Biochemist: The target comes from a purine nucleotide synthesis repressor: MLRADEEKIVWLFENYSGYRIAKESGVSQPLIARLINGTRELKNVSFETASKLNQCAERLIKDDFKCE

The starting binder is a nanobody: EVQVVESGGGLVQPGGSLRLSCAASGFTLPPSQVVFGWYRQAPGNQHERVAIIASESFTLYPDSVKGRFTISRDNAKNTGYLQMNSLKSEDTAVYYCATAIQRGKGTPDIYWGQGTQVTVSS

In silico complex, binder last:
Amino acid sequence: MLRADEEKIVWLFENYSGYRIAKESGVSQPLIARLINGTRELKNVSFETASKLNQCAERLIKDDFKCE
Amino acid sequence: EVQVVESGGGLVQPGGSLRLSCAASGFTLPPSQVVFGWYRQAPGNQHERVAIIASESFTLYPDSVKGRFTISRDNAKNTGYLQMNSLKSEDTAVYYCATAIQRGKGTPDIYWGQGTQVTVSS
């Protein structure tokens, strides 16, 4: 089942660049830029888009927490 | 200087519980820029990630501990916790806290504690 958790998506926007988010999520960089700067509200994107951002947050936290 | 200190390890019988603490210090950053993680390593094995908490409700667990372990944090104290319930002999390992600190939007700096031994044996 697809999931979208606003807290994870907000964390993603606070910690990663729009470029990396676009690359890792497959969501267009212009849309991400509008979500980050607040000209587009997250509640107004499709569930599919929100789910892609949620999965992106989950992948990135795993990738950045690697053992040396 | 950033410091990460674990505590709370020990010897416990199967089915028992332990709570690990991870005190992080030496920085002043918003909680959203601090991630706590718990890792474990048994002799002869690679490190296994057992919990991550990026925010109060943003947590991840592998299937091997899901439902038994709970990670939490106290942002006022910069401290992460790992509540371990229903412990099994397979959980015996040295447990390490990792604290990831995001100062910009690049790769975070990761700081590791010294490790605390958890032994589950009858």

How does it sit on the target?

Structural biologist: Every structure and binding change here is computed rather than measured. Numbering runs sequentially along each chain, not by an antibody scheme.

The binder's Val35, Ile52 and Phe58 cover a hydrophobic patch formed by the target's helical Trp11 and Ile61 and its loop residue Phe65. Serines in CDR2 hydrogen-bond to target Glu7, while CDR1 and CDR3 meet the stretch around target Asn15. Framework residues lie against target Lys62, Phe65 and Cys67.

Biochemist: Say what Pro30Ser does to the interaction with the target.

Structural biologist: Nothing notable; the predicted interaction holds. Neither proline nor serine makes a lasting target contact from this CDR1 position, so the starting design remains the current lead.

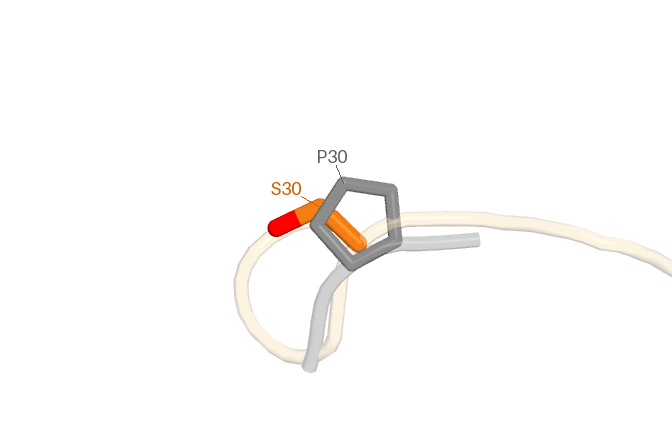
Pro30Ser, with the old side chain gray and the new one orange; target residues, blue in other close-ups, are too distant to appear. Only one of the repeated predictions is pictured each time, with dashes for its possible hydrogen bonds; a bond that most other predictions lack is treated as absent in the text.

Biochemist: Does Gln102Tyr weaken binding?

Structural biologist: No, it is predicted to strengthen it. This CDR3 glutamine rests on target Asn15 and hydrogen-bonds to its backbone. Tyrosine lies against target Trp11, Asn15 and Tyr16 and hydrogen-bonds to Tyr16 and Asp64. The ring's broader coverage probably outweighs losing both the glutamine's bond and one between the binder's Glu56 backbone and target Glu7. This mutant becomes the current lead.

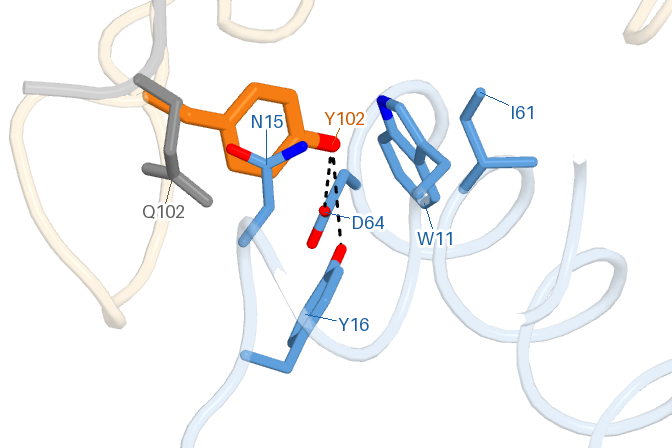
Gln102Tyr among target Trp11, Asn15, Tyr16, Ile61 and Asp64.

Biochemist: Would you keep the Ser57Thr mutant or drop it?

Structural biologist: Either way; modelled binding hardly shifts. In CDR2, serine hydrogen-bonds to target Glu7 through both backbone and side chain. Threonine keeps the side-chain bond and trades the other for packing, apparently an even exchange. Serine stays.

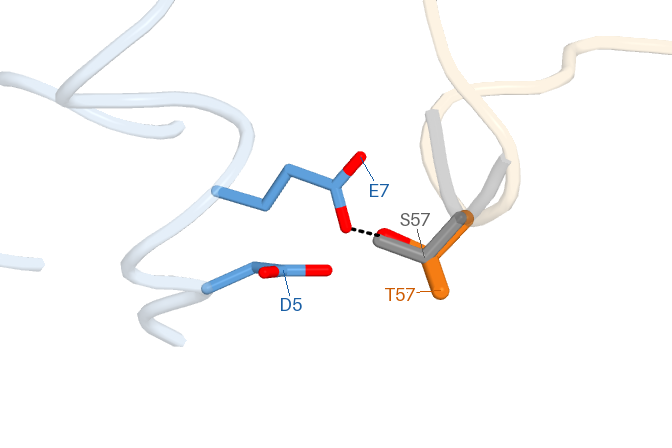
Ser57Thr beside target Asp5 and Glu7.

Biochemist: Tell me what Phe58Gly does to affinity for the target.

Structural biologist: It lowers predicted affinity sharply. This CDR2 ring spans target Lys8, Trp11, Ala57, Glu58 and Ile61, and glycine has no side chain to cover that helical surface. Lost hydrophobic burial is the likely cause, though the mutant cannot be placed reliably on the target. Phenylalanine stays.

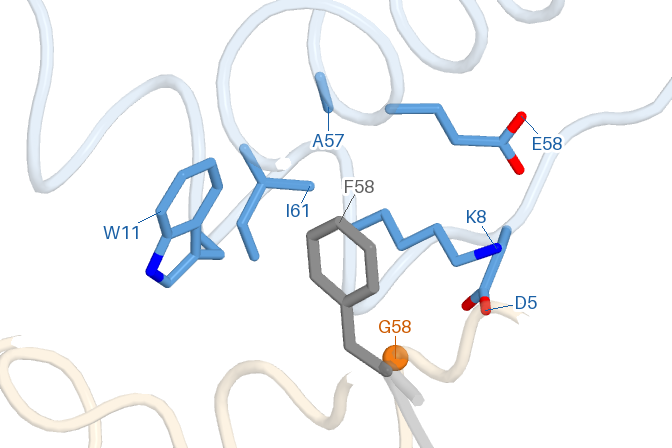
Phe58Gly with target Lys8, Trp11, Ala57, Glu58 and Ile61.

Biochemist: Would Ala100Gly be considered an affinity-maturing change?

Structural biologist: Yes, computed affinity improves. Alanine in CDR3 sits against target Phe65, which glycine only grazes. Binder Ala98 also loses contact with that ring, but Tyr102 now reaches it. The binder's Arg49 gains a hydrogen bond to the backbone of target Lys62, and its Glu56 regains the bond to target Glu7. Removing the methyl may let the surrounding residues settle better. The change joins Gln102Tyr in the current lead.

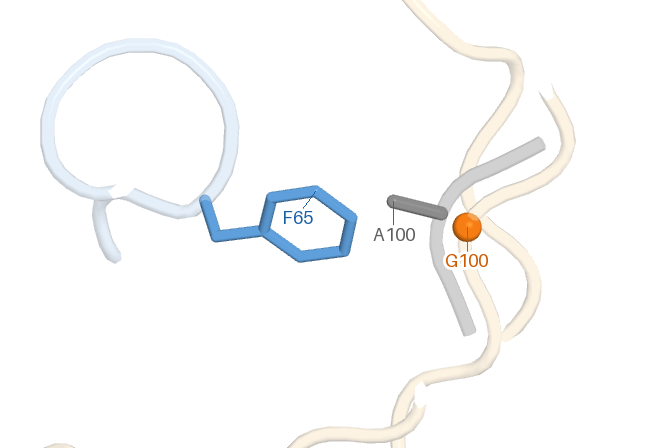
Ala100Gly next to target Phe65.

Biochemist: What does Ile52Tyr do to the interaction?

Structural biologist: It loosens the predicted interaction greatly. This CDR2 isoleucine fits against target Ile61 and Phe65. A longer ring with a polar tip probably cannot be accommodated there, although there is no trustworthy bound arrangement to confirm it. Isoleucine stays.

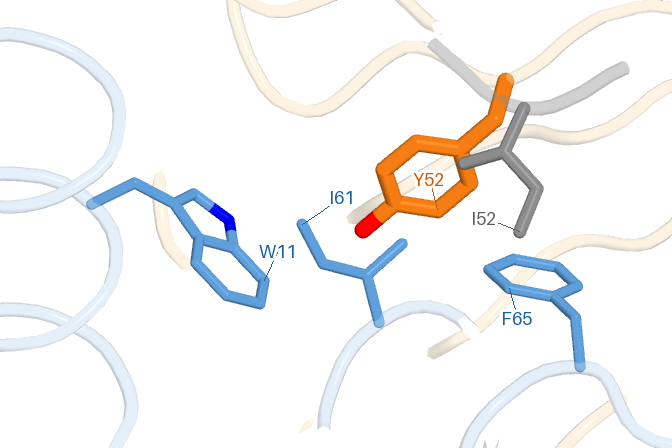
Ile52Tyr facing target Trp11, Ile61 and Phe65.

Biochemist: Does Tyr102Phe weaken binding?

Structural biologist: No, predicted binding looks unaffected. Phenylalanine gives up the hydrogen bond to target Tyr16 and the contact with Phe65, but still covers target Trp11, Asn15 and Tyr16. That suggests the ring matters more than its hydroxyl. The current lead keeps tyrosine.

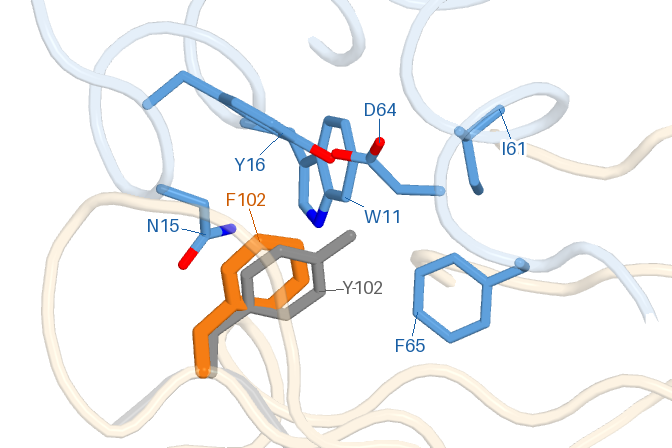
Tyr102Phe with target Trp11, Asn15, Tyr16 and Phe65.

Biochemist: Would you keep Gln33Arg or drop it?

Structural biologist: Keep it; binding is expected to improve. Glutamine in CDR1 scarcely reaches target Glu14 and Asn15. The longer, positively charged arginine forms a salt bridge with that glutamate and hydrogen-bonds to its backbone and to the asparagine. Those links plausibly explain the gain, though contacts also shift elsewhere: binder Thr107 meets target Asp64, while binder Ser32 loses its bond to target Trp11. This mutant is now the current lead.

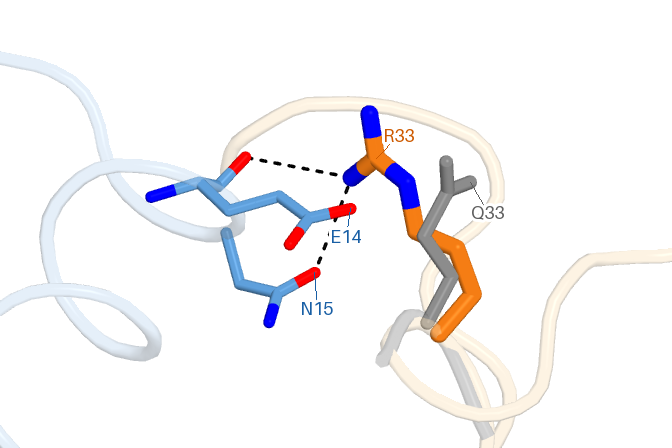
Gln33Arg beside target Glu14 and Asn15.

Biochemist: Tell me what Gly106Thr does to affinity.

Structural biologist: It leaves computed affinity about the same. This CDR3 glycine shares a backbone-to-backbone hydrogen bond with target Asn15, which threonine merely brushes. The bond seems dispensable, but with nothing gained, glycine stays.

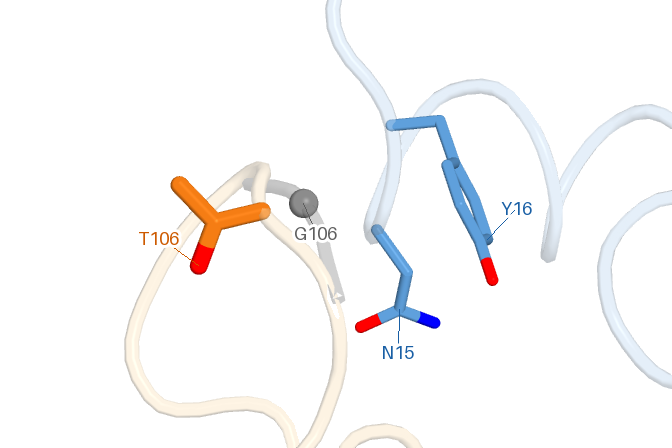
Gly106Thr near target Asn15 and Tyr16.

Biochemist: Would Pro108Arg count as affinity-maturing?

Structural biologist: No, it erodes predicted affinity. Proline in CDR3 leans on target Asp64; arginine keeps that contact and adds a salt bridge and a hydrogen bond to the aspartate's backbone. Among other shifts, however, binder Arg33 loses its salt bridge with target Glu14, and binder Arg49 and Tyr102 lose bonds to target Phe65 and Tyr16, respectively. The new charge pair may cost more elsewhere than it earns locally. Proline stays.

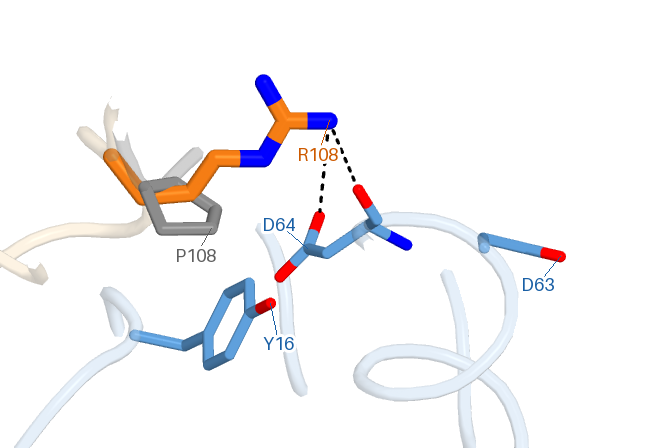
Pro108Arg with target Tyr16, Asp63 and Asp64.

Biochemist: Say what Gly106Met does to the interaction.

Structural biologist: Very little; the modelled interaction holds. Methionine preserves glycine's backbone bond to target Asn15, but its long side chain finds no steady partner of its own. The current lead is unchanged.

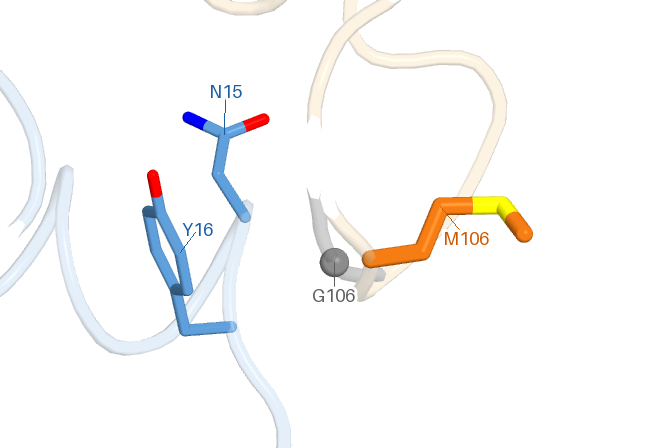
Gly106Met near target Asn15 and Tyr16.

Biochemist: Does Pro108Ile weaken binding?

Structural biologist: No, it looks much the same in the prediction. Isoleucine retains proline's contact with target Asp64 and reaches Phe65 too, while binder Thr107 lets go of that aspartate. Proline stays, although its ring appears not to be essential.

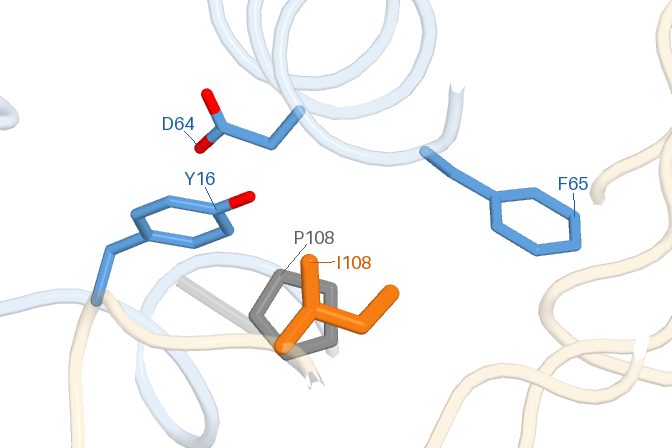
Pro108Ile with target Tyr16, Asp64 and Phe65.

Biochemist: Would you keep or drop Ile110Val?

Structural biologist: Either would do; expected binding is similar. Both branched side chains reach target Phe65 from CDR3, so isoleucine's extra carbon seems to add little. The change is not carried forward.

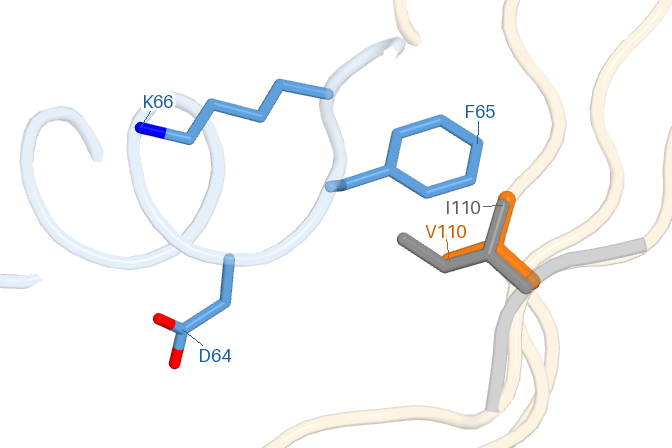
Ile110Val alongside target Asp64, Phe65 and Lys66.

Biochemist: Tell me what Val35Tyr does to affinity.

Structural biologist: It lowers modelled affinity a great deal. Tyrosine touches the same target residues as this CDR1 valine: Trp11, Ile61 and Phe65. But binder Arg33 loses its salt bridge and hydrogen bond to target Glu14, and binder Ser55 no longer packs against target Glu7. The extra bulk probably pushes other parts of the interface out of position. Valine stays.

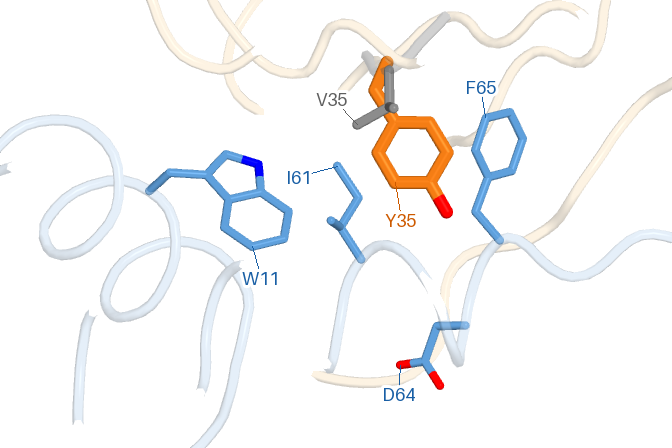
Val35Tyr facing target Trp11, Ile61, Asp64 and Phe65.

Biochemist: Would Leu60Thr be an affinity-maturing change?

Structural biologist: No, predicted affinity stays flat. Leucine in CDR2 lies along target Glu58 and Lys62, whereas the shorter threonine reaches only the lysine. This charged part of the helix apparently accepts a small polar partner too. Leucine remains.

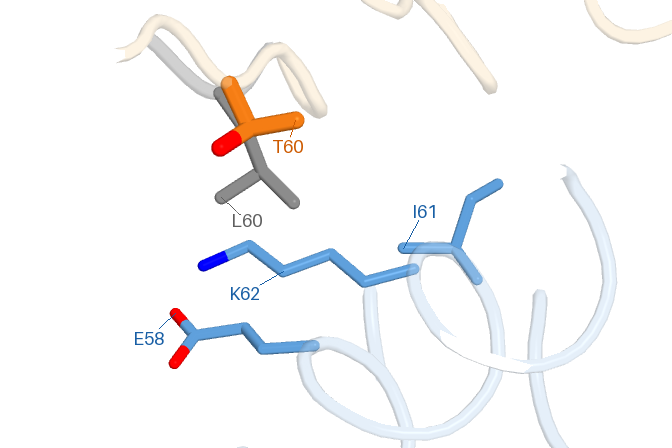
Leu60Thr beside target Glu58, Ile61 and Lys62.

Biochemist: What does Ser57Lys do to the interaction?

Structural biologist: Nothing notable is predicted. Lysine keeps the backbone hydrogen bond to target Glu7 and replaces serine's side-chain bond with packing. Despite the opposite charges, no salt bridge appears. The current lead keeps serine.

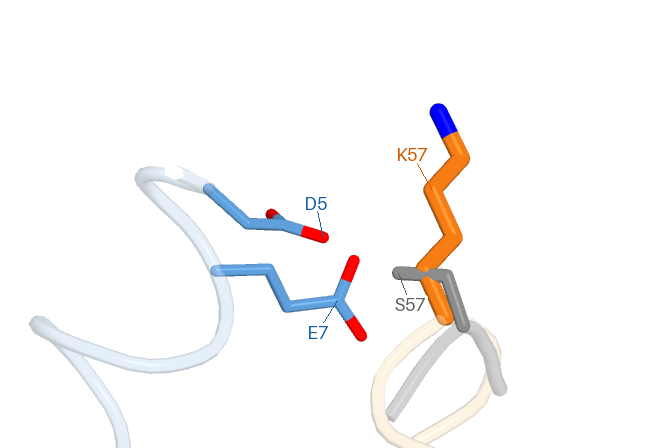
Ser57Lys beside target Asp5 and Glu7.

Biochemist: Does Tyr102Ile weaken binding?

Structural biologist: Yes, it is predicted to. Isoleucine retains contact with target Asn15 but loses Trp11 and Tyr16, and binder Arg33's salt bridge to target Glu14 goes as well. Since phenylalanine is tolerated, the position seems to need an aromatic ring's reach and flat face, beyond simple hydrophobicity. Tyrosine stays.

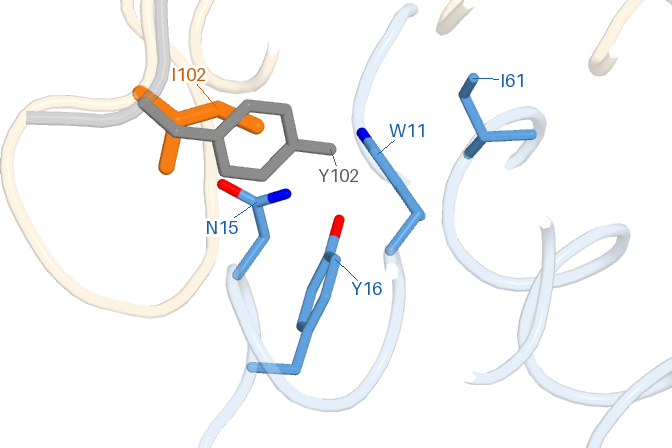
Tyr102Ile among target Trp11, Asn15, Tyr16 and Ile61.

Biochemist: Would you keep the Phe36Ile mutant or drop it?

Structural biologist: Either way; computed binding barely moves. Both side chains at this CDR1 position make only glancing contact with target Phe65, so little seems to be at stake. Phenylalanine remains.

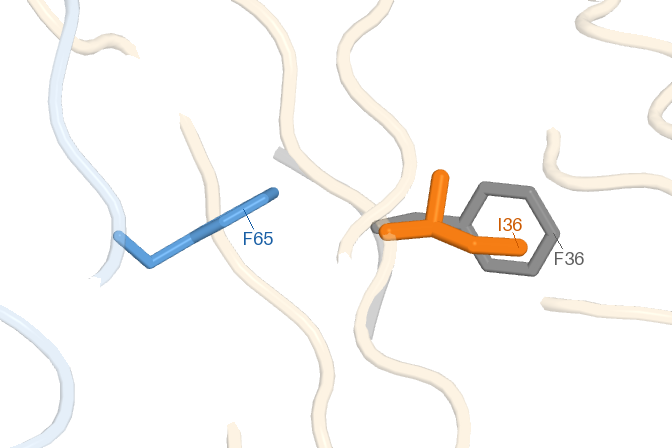
Phe36Ile near target Phe65.

Biochemist: Which design comes out best overall?

Structural biologist: Gln33Arg+Ala100Gly+Gln102Tyr, which is predicted to bind far better than the start, with moderate confidence in its modelled interface. Its sequence is: EVQVVESGGGLVQPGGSLRLSCAASGFTLPPSRVVFGWYRQAPGNQHERVAIIASESFTLYPDSVKGRFTISRDNAKNTGYLQMNSLKSEDTAVYYCATGIYRGKGTPDIYWGQGTQVTVSS

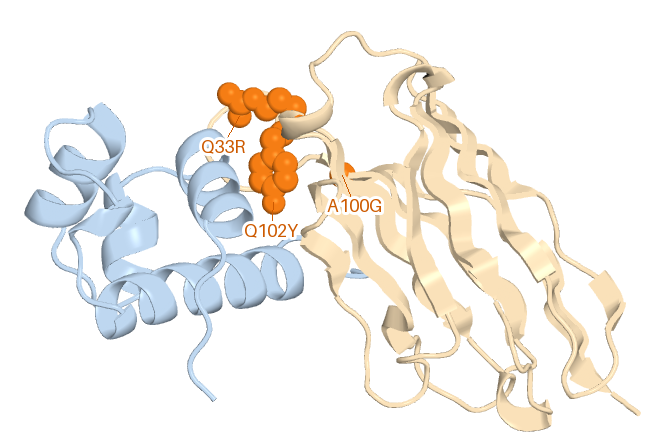
The whole complex, with the target pale blue, the binder pale orange and the side chains that differ from the start as orange spheres.

Biochemist: So what does this target want from a binder?

Structural biologist: The predictions favor a closely fitted hydrophobic core over target Trp11, Ile61 and Phe65, with compact branched side chains at binder positions 35 and 52, phenylalanine at 58 and glycine rather than alanine at 100. Beside that core, they favor an aromatic ring at binder position 102 to span target Trp11, Asn15 and Tyr16, and arginine at 33 to pair with target Glu14. Binder positions 30, 36, 57, 60, 106 and 110 tolerate the replacements tried, without clear benefit.

They argue against crowding binder positions 35 or 52 with tyrosine, removing the ring at 58 or 102, or placing arginine at 108, where proline or isoleucine serves. A positive charge near an acidic target residue is no guarantee of better predicted binding; it has to be weighed against the contacts it disturbs.